# Nanobody design against a Cytophagales TonB family protein

Target, a TonB family protein from Cytophagales: MNQMIRCRAKAGLRVLLLLAAMPLLQLCRPTDPNPADNAVYTLAEVDQPPMPAGGDSGLNQFLATNLRYPAEAQRARIMGRLVVDFVVTRQGSITDVQVAQRLGGGCDEEAMRVVKLMPNWTPGQKNGQPVNVKTSKPFSFTML

Starting nanobody: EVQLVESGGGLVQAGGSLRLSCVASGITVGDSVLAWYRQPPGNERDWVATITKRRTYYADSVKGRFTVSRDNAKNTLYLQMNSLEPEDTATYYCWDAENFIWGQGTLVTVSS

Here is the predicted structure of the unmutated complex.
Amino acid sequence: MNQMIRCRAKAGLRVLLLLAAMPLLQLCRPTDPNPADNAVYTLAEVDQPPMPAGGDSGLNQFLATNLRYPAEAQRARIMGRLVVDFVVTRQGSITDVQVAQRLGGGCDEEAMRVVKLMPNWTPGQKNGQPVNVKTSKPFSFTML
Amino acid sequence: EVQLVESGGGLVQAGGSLRLSCVASGITVGDSVLAWYRQPPGNERDWVATITKRRTYYADSVKGRFTVSRDNAKNTLYLQMNSLEPEDTATYYCWDAENFIWGQGTLVTVSS
Repeated sequence: MNQMIRCRAKAGLRVLLLLAAMPLLQLCRPTDPNPADNAVYTLAEVDQPPMPAGGDSGLNQFLATNLRYPAEAQRARIMGRLVVDFVVTRQGSITDVQVAQRLGGGCDEEAMRVVKLMPNWTPGQKNGQPVNVKTSKPFSFTML
Repeated sequence: EVQLVESGGGLVQAGGSLRLSCVASGITVGDSVLAWYRQPPGNERDWVATITKRRTYYADSVKGRFTVSRDNAKNTLYLQMNSLEPEDTATYYCWDAENFIWGQGTLVTVSS
């Protein structure tokens, strides 16, 4: 439930009540966002991990279209892997983008740019509820 | 390069059993977050089970019937499927949740 449940109970108790009856009718309301909505889980803590839009081919096609090899890195022949950390929110959006393992030559900035451009993901789930999940994406720069 | 190759699918009668395998290369199965998904004909992929280093998780529709396990020496993830029902008919995929790599899938058909 996170959420919210609200009820407008037509409780069957037709007893004449004073002020207490009015507060009772208000107790069944969902309220402001649950503080647990801000919790961030790891991949090991969730039942269903977050998944990129478009499945396997969708992420690969997105990277093929949008990821560039920076000219500085090409000239310097910088190749290798880097890792970008980010959070997939309970709504499927991407936040908190940071480079966890750097490569240099402009590659770090390019990887962050591409991560920020990703379309919404399917959020991860815990106990059947969408949750915020911290995850990582490795990138390889290995051209030419 | 990470690769995942599923096998073990086939035609089975309702009430029967199958074991699917997912052989991995480029990762260590014992240290990975891996999952099984399935795609029924004409439908979206549905989550089936997740295994992490320490825990396993199952979709409600398969709890008690399906068991995920692994063999670290063979770098292989398994899905044991018991008490199969026609609704379990799907292409089954393993997925690396850390590298976002899918296998090619293996078809399971459960006939009545």

The site includes the target's helical Leu43 to Glu45, the loop from Val46 through Pro52, and a strand from Thr135 to Pro138, together with Asp56, Leu59, Phe86, Trp121 and Lys126. Numbering runs sequentially along each chain and follows no antibody scheme. All structures and binding effects here are model predictions, and experiments might show something different.

The starting nanobody, which has no reliable modelled placement on the target, serves as the lead at the outset. Each mutant is made from the current lead and compared with it.

## CDR2 and CDR3

Y57W in CDR2 with F100Q in CDR3 comes out behind in the prediction. The mutant enlarges one aromatic side chain and replaces another with a polar amide. Neither design docks convincingly, so contacts cannot explain the difference.

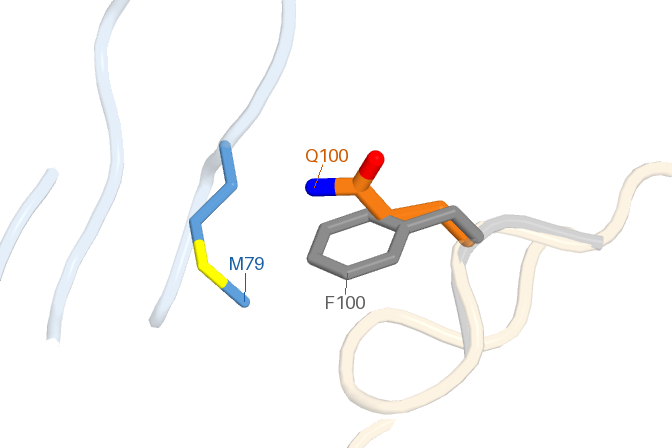
F100Q near target Met79, with the old binder laid onto the new pose, the old side chain gray, the new one orange and target residues blue. Here and below, any dashes link polar atoms that lie close in one sampled model; the text counts only contacts that most of the models share.

Y57I with E98S is predicted to strengthen binding greatly, and becomes the current lead. A defined complex emerges, with binder Ile57 against target Asp47 and binder Ser98 grazing target Leu43 and Ser136. Removing the ring at 57 may help CDR2 settle, although the two mutations are not separated here.

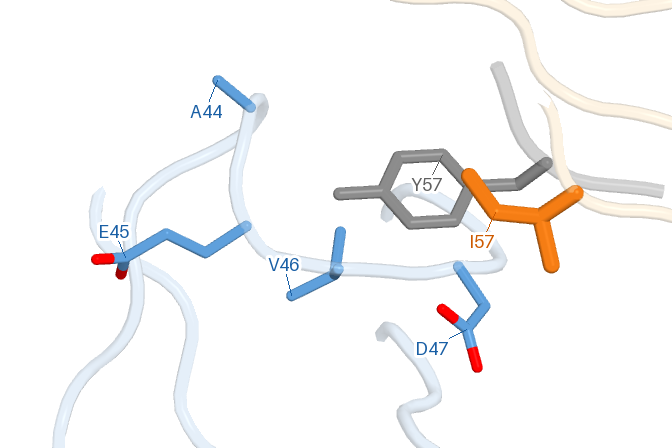
Y57I beside target Ala44 through Asp47.

With T52I and I57W, both in CDR2, predicted affinity falls sharply. In the lead, Thr52 rests on target Ala44 and Ile57 on target Asp47, but the mutant has no dependable placement. Both replacements are larger and may crowd this stretch.

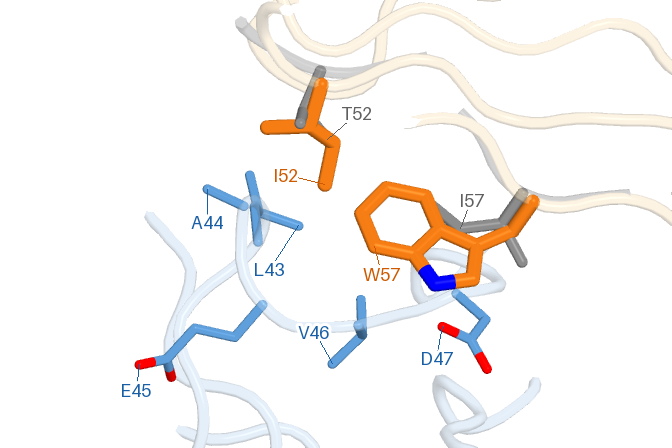
T52I and I57W laid onto the earlier design's pose, near target Leu43 through Asp47.

## The patch around target Trp121

F100Y raises computed binding and is carried forward. Like phenylalanine, Tyr100 packs against target Pro52, Leu59, Trp121, Ser136 and Lys137. It also hydrogen-bonds to target Thr135 and the backbone of Ser136. The added hydroxyl probably suits a patch where a hydrophobic surface meets a strand offering polar partners.

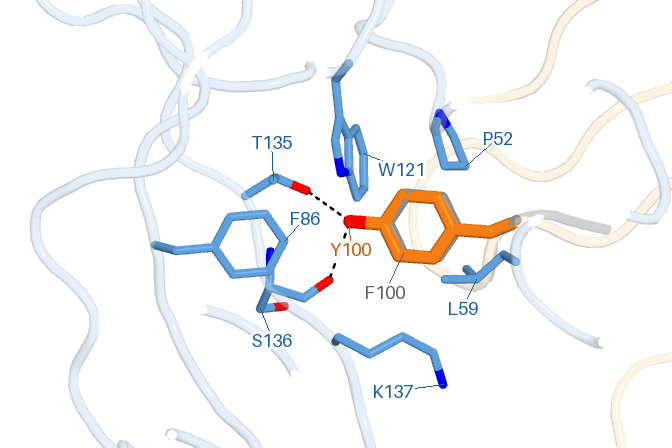
F100Y among target Pro52, Leu59, Trp121 and Thr135 through Lys137.

## The target's Leu43 to Pro52 stretch

R55H in CDR2 with W95F in CDR3 is predicted to weaken binding. Although close to the like charge of target Lys126, Arg55 forms a salt bridge with target Asp47 and hydrogen-bonds to the backbone of Ala44, Glu45 and Val46. The shorter histidine only brushes Ala44.

Position 95 meanwhile trades target Pro52 for Pro49 and Met51. Binder Tyr100 gains a hydrogen bond to the target's Pro50 backbone but loses its contacts with Leu59 and Ser136. Either mutation could account for the decline.

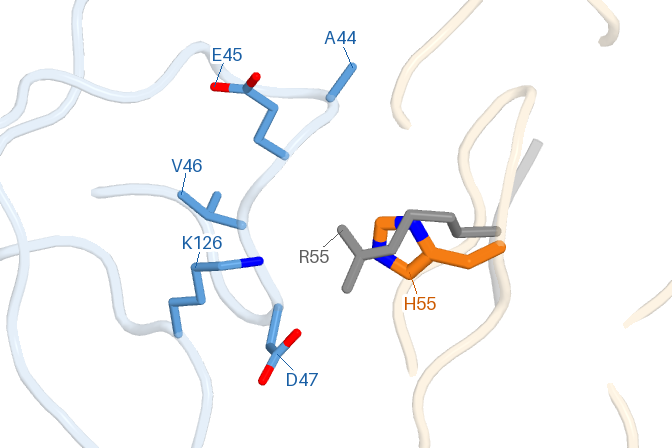
R55H near target Ala44 through Asp47 and Lys126.

Pairing R55Q with I57L leaves the mutant far behind in the prediction, with no well-defined complex. Glutamine lacks the charge arginine brings to target Asp47, and leucine moves the branch of the side chain resting on that same residue. Their effects cannot be told apart.

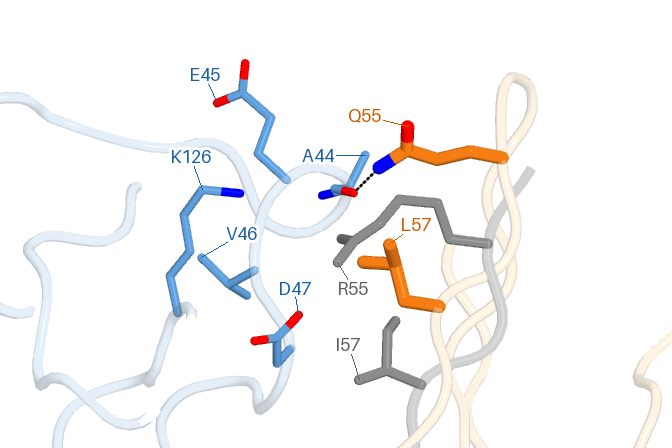
R55Q and I57L near target Ala44 through Asp47 and Lys126.

Computed binding drops steeply for V33T in CDR1 combined with W95G. The lead's Val33 covers target Leu43 and Ala44, and its Trp95 meets target Pro52. Making one polar and removing the other side chain plausibly costs hydrophobic packing, and the mutant finds no clear position.

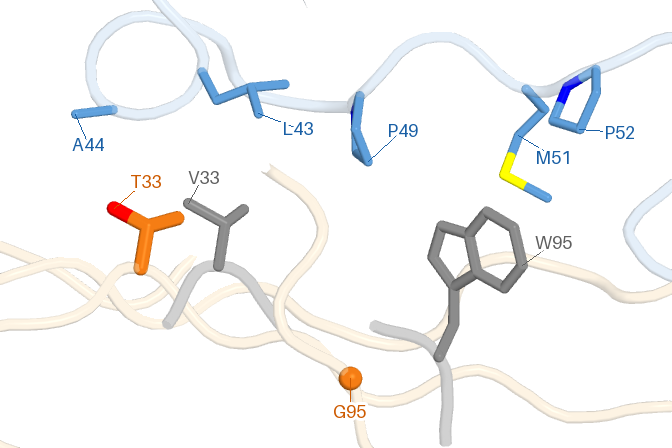
V33T and W95G with target Leu43, Ala44, Pro49, Met51 and Pro52.

Predicted affinity falls with R55P and S98Y. Proline makes no lasting target contact in place of arginine's polar network. Binder Tyr98 packs against target Ser136 and Pro138, which serine only skims, and Trp95 picks up target Pro49 and Met51, while Tyr100 stops packing on Ser136. The added packing apparently does not cover the losses.

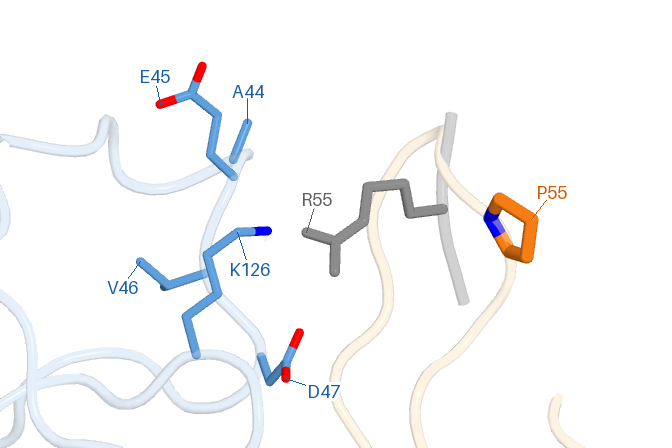
R55P near target Ala44 through Asp47 and Lys126.

R55T together with S98A is predicted to weaken binding severely, and the placement becomes uncertain. Threonine is too short and uncharged to reproduce arginine's bonds to target Ala44 through Asp47. Since binder Ser98 makes only slight contact, position 55 is the likelier cause, though this remains an inference.

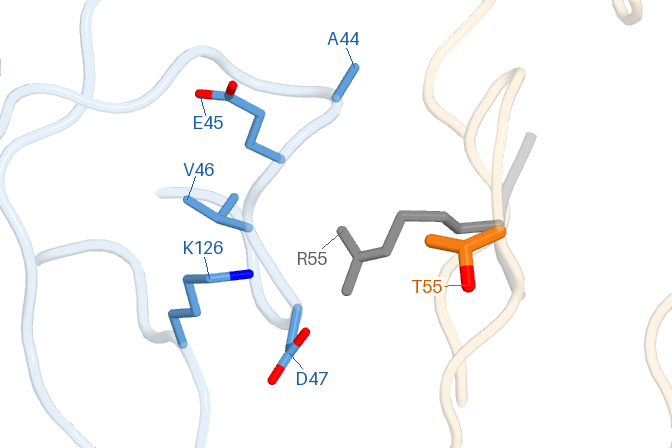
R55T laid onto the earlier design's pose, near target Ala44 through Asp47 and Lys126.

## The contact with target Asp47

I57V leaves computed binding essentially unchanged, and the lead stays. Valine still rests on target Asp47, and binder Trp95 gains contact with target Met51. Isoleucine's extra carbon seems dispensable.

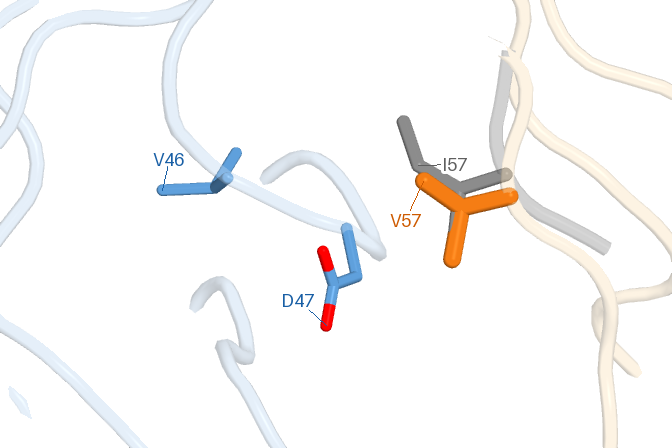
I57V beside target Val46 and Asp47.

I57R comes out about level in the prediction and is not kept. Arginine preserves the packing on target Asp47 and adds a salt bridge to it. With binder Arg55 already pairing with that carboxylate in the lead, a second charge may barely repay the cost of shedding water.

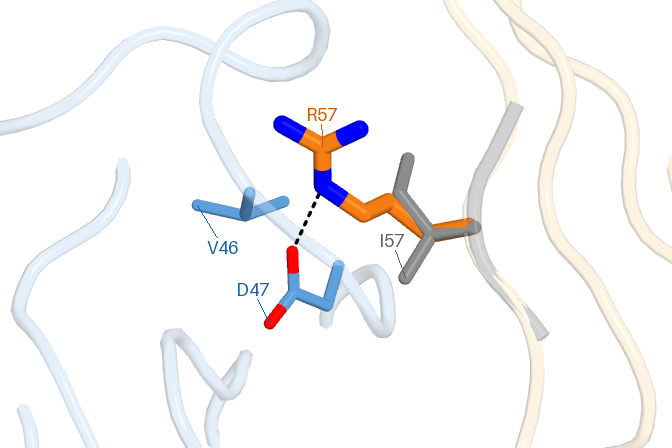
I57R beside target Val46 and Asp47.

## CDR3 and the neighbouring loops

For N99M with Y100V, predicted affinity falls a long way. Binder Met99 packs against target Pro138, which asparagine only grazes, and framework Tyr37 gains a hydrogen bond to the target's Pro49 backbone. Val100 retains target Pro52, Trp121 and Lys137, but loses Leu59, Ser136 and both of tyrosine's hydrogen bonds. That loss probably dominates.

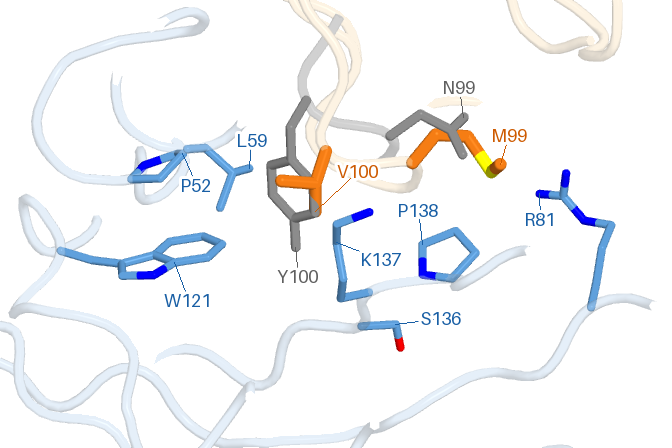
N99M and Y100V near target Pro52, Leu59, Trp121 and Ser136 through Pro138.

S98G makes no appreciable difference to computed binding, so serine stays. Glycine keeps the faint contacts with target Leu43 and Ser136 and drops the one with Pro138, suggesting that the serine side chain contributes little.

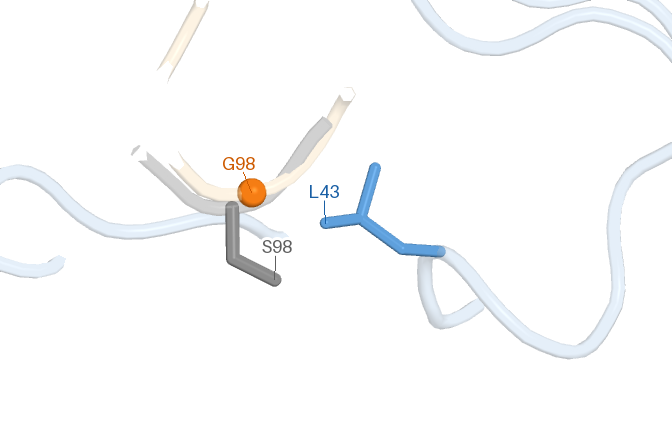
S98G near target Leu43.

V33I with A97L comes out far behind in the prediction and lacks a credible docked arrangement. In the lead, Val33 contacts target Leu43 and Ala44, and Ala97 sits against target Pro49. Both mutations stay hydrophobic but add bulk, so one or both positions may have little spare room.

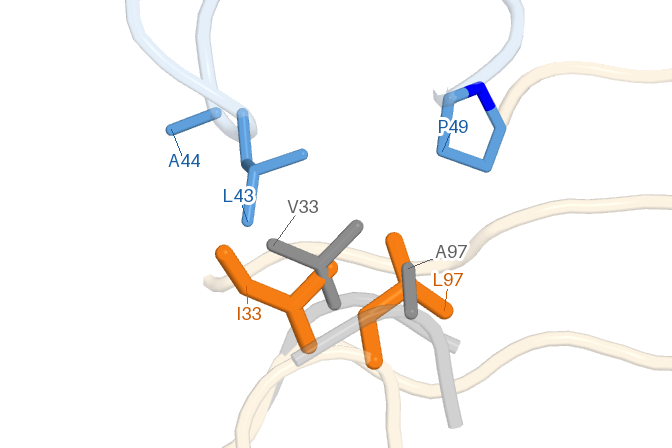
V33I and A97L with target Leu43, Ala44 and Pro49.

I57P with S98E is predicted to strengthen binding and becomes the current lead. Binder Pro57 keeps the contact with target Asp47, and the restored Glu98, like serine, only skims target Leu43, Ser136 and Pro138. Binder Val33 loses target Ala44. These contacts do not explain the gain. Proline may stiffen CDR2 usefully, but neither mutation is tested alone.

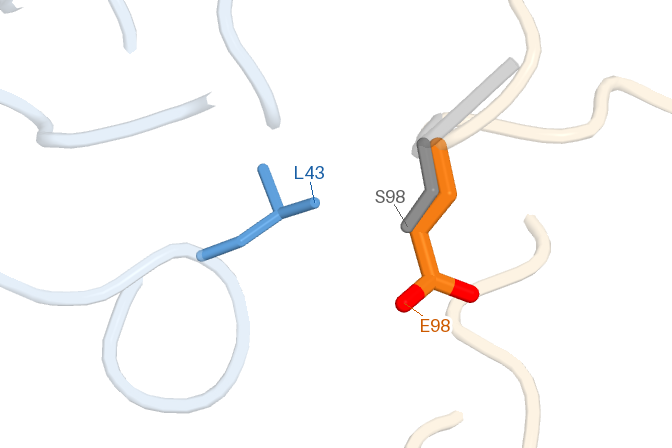
S98E near target Leu43.

T52G with A97S sends computed binding far down, leaving no trustworthy placement. Glycine removes the side chain that meets target Ala44, and serine puts a hydroxyl where alanine meets the nonpolar ring of target Pro49. Either could unsettle the fit.

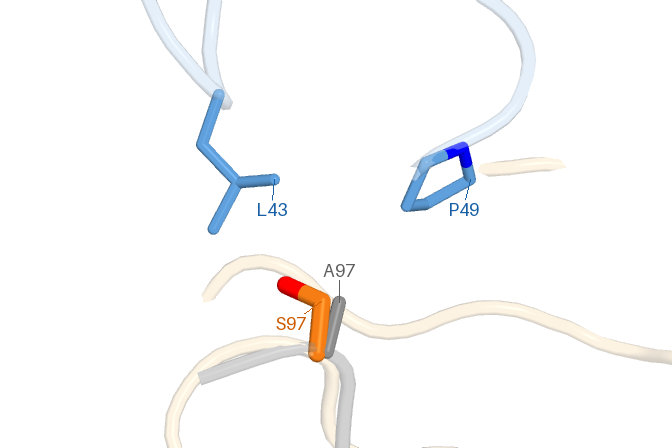
A97S laid onto the earlier design's pose, near target Leu43 and Pro49.

## The assembled interface

The best design is the I57P and S98E mutant, which differs from the start only by Y57P and F100Y. It has a confidently modelled interface and is predicted to bind far more strongly than the starting nanobody.

Its sequence: EVQLVESGGGLVQAGGSLRLSCVASGITVGDSVLAWYRQPPGNERDWVATITKRRTPYADSVKGRFTVSRDNAKNTLYLQMNSLEPEDTATYYCWDAENYIWGQGTLVTVSS

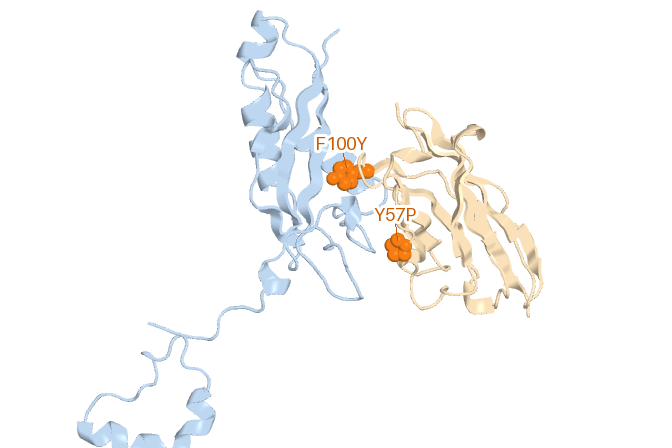
The whole final complex, with the target pale blue, the binder pale orange and side chains that differ from the start as orange spheres.

## What the target wants

The predictions favor tyrosine at binder position 100, with its ring against target Pro52, Leu59 and Trp121 and hydrogen bonds to the target strand. This is the only gain traced to a single mutation. They also favor Arg55, which engages target Asp47 and the preceding backbone. Every replacement comes out behind, although each accompanies a second mutation.

Around these, the modelled fit favors compact Val33, Thr52 and Ala97 against target Leu43, Ala44 and Pro49 respectively, and the large Trp95 over target Pro49 and Met51. The framework contributes too: Tyr37 and Trp102 meet target Met51, Trp47 lies on target Asp47 and Gln48, and Arg45 pairs with target Asp56. In CDR2, Thr50 hydrogen-bonds to the target's Asp47 backbone. These five binder residues are never varied.

Position 57 accepts isoleucine, valine or arginine about equally and carries proline in the best design, while peripheral position 98 accommodates serine, glycine or glutamate. On the evidence of paired mutations, the predictions argue against aromatic rings at 57, losing arginine at 55 or the ring at 100, shrinking Trp95, and changing size or polarity at 33, 52 and 97.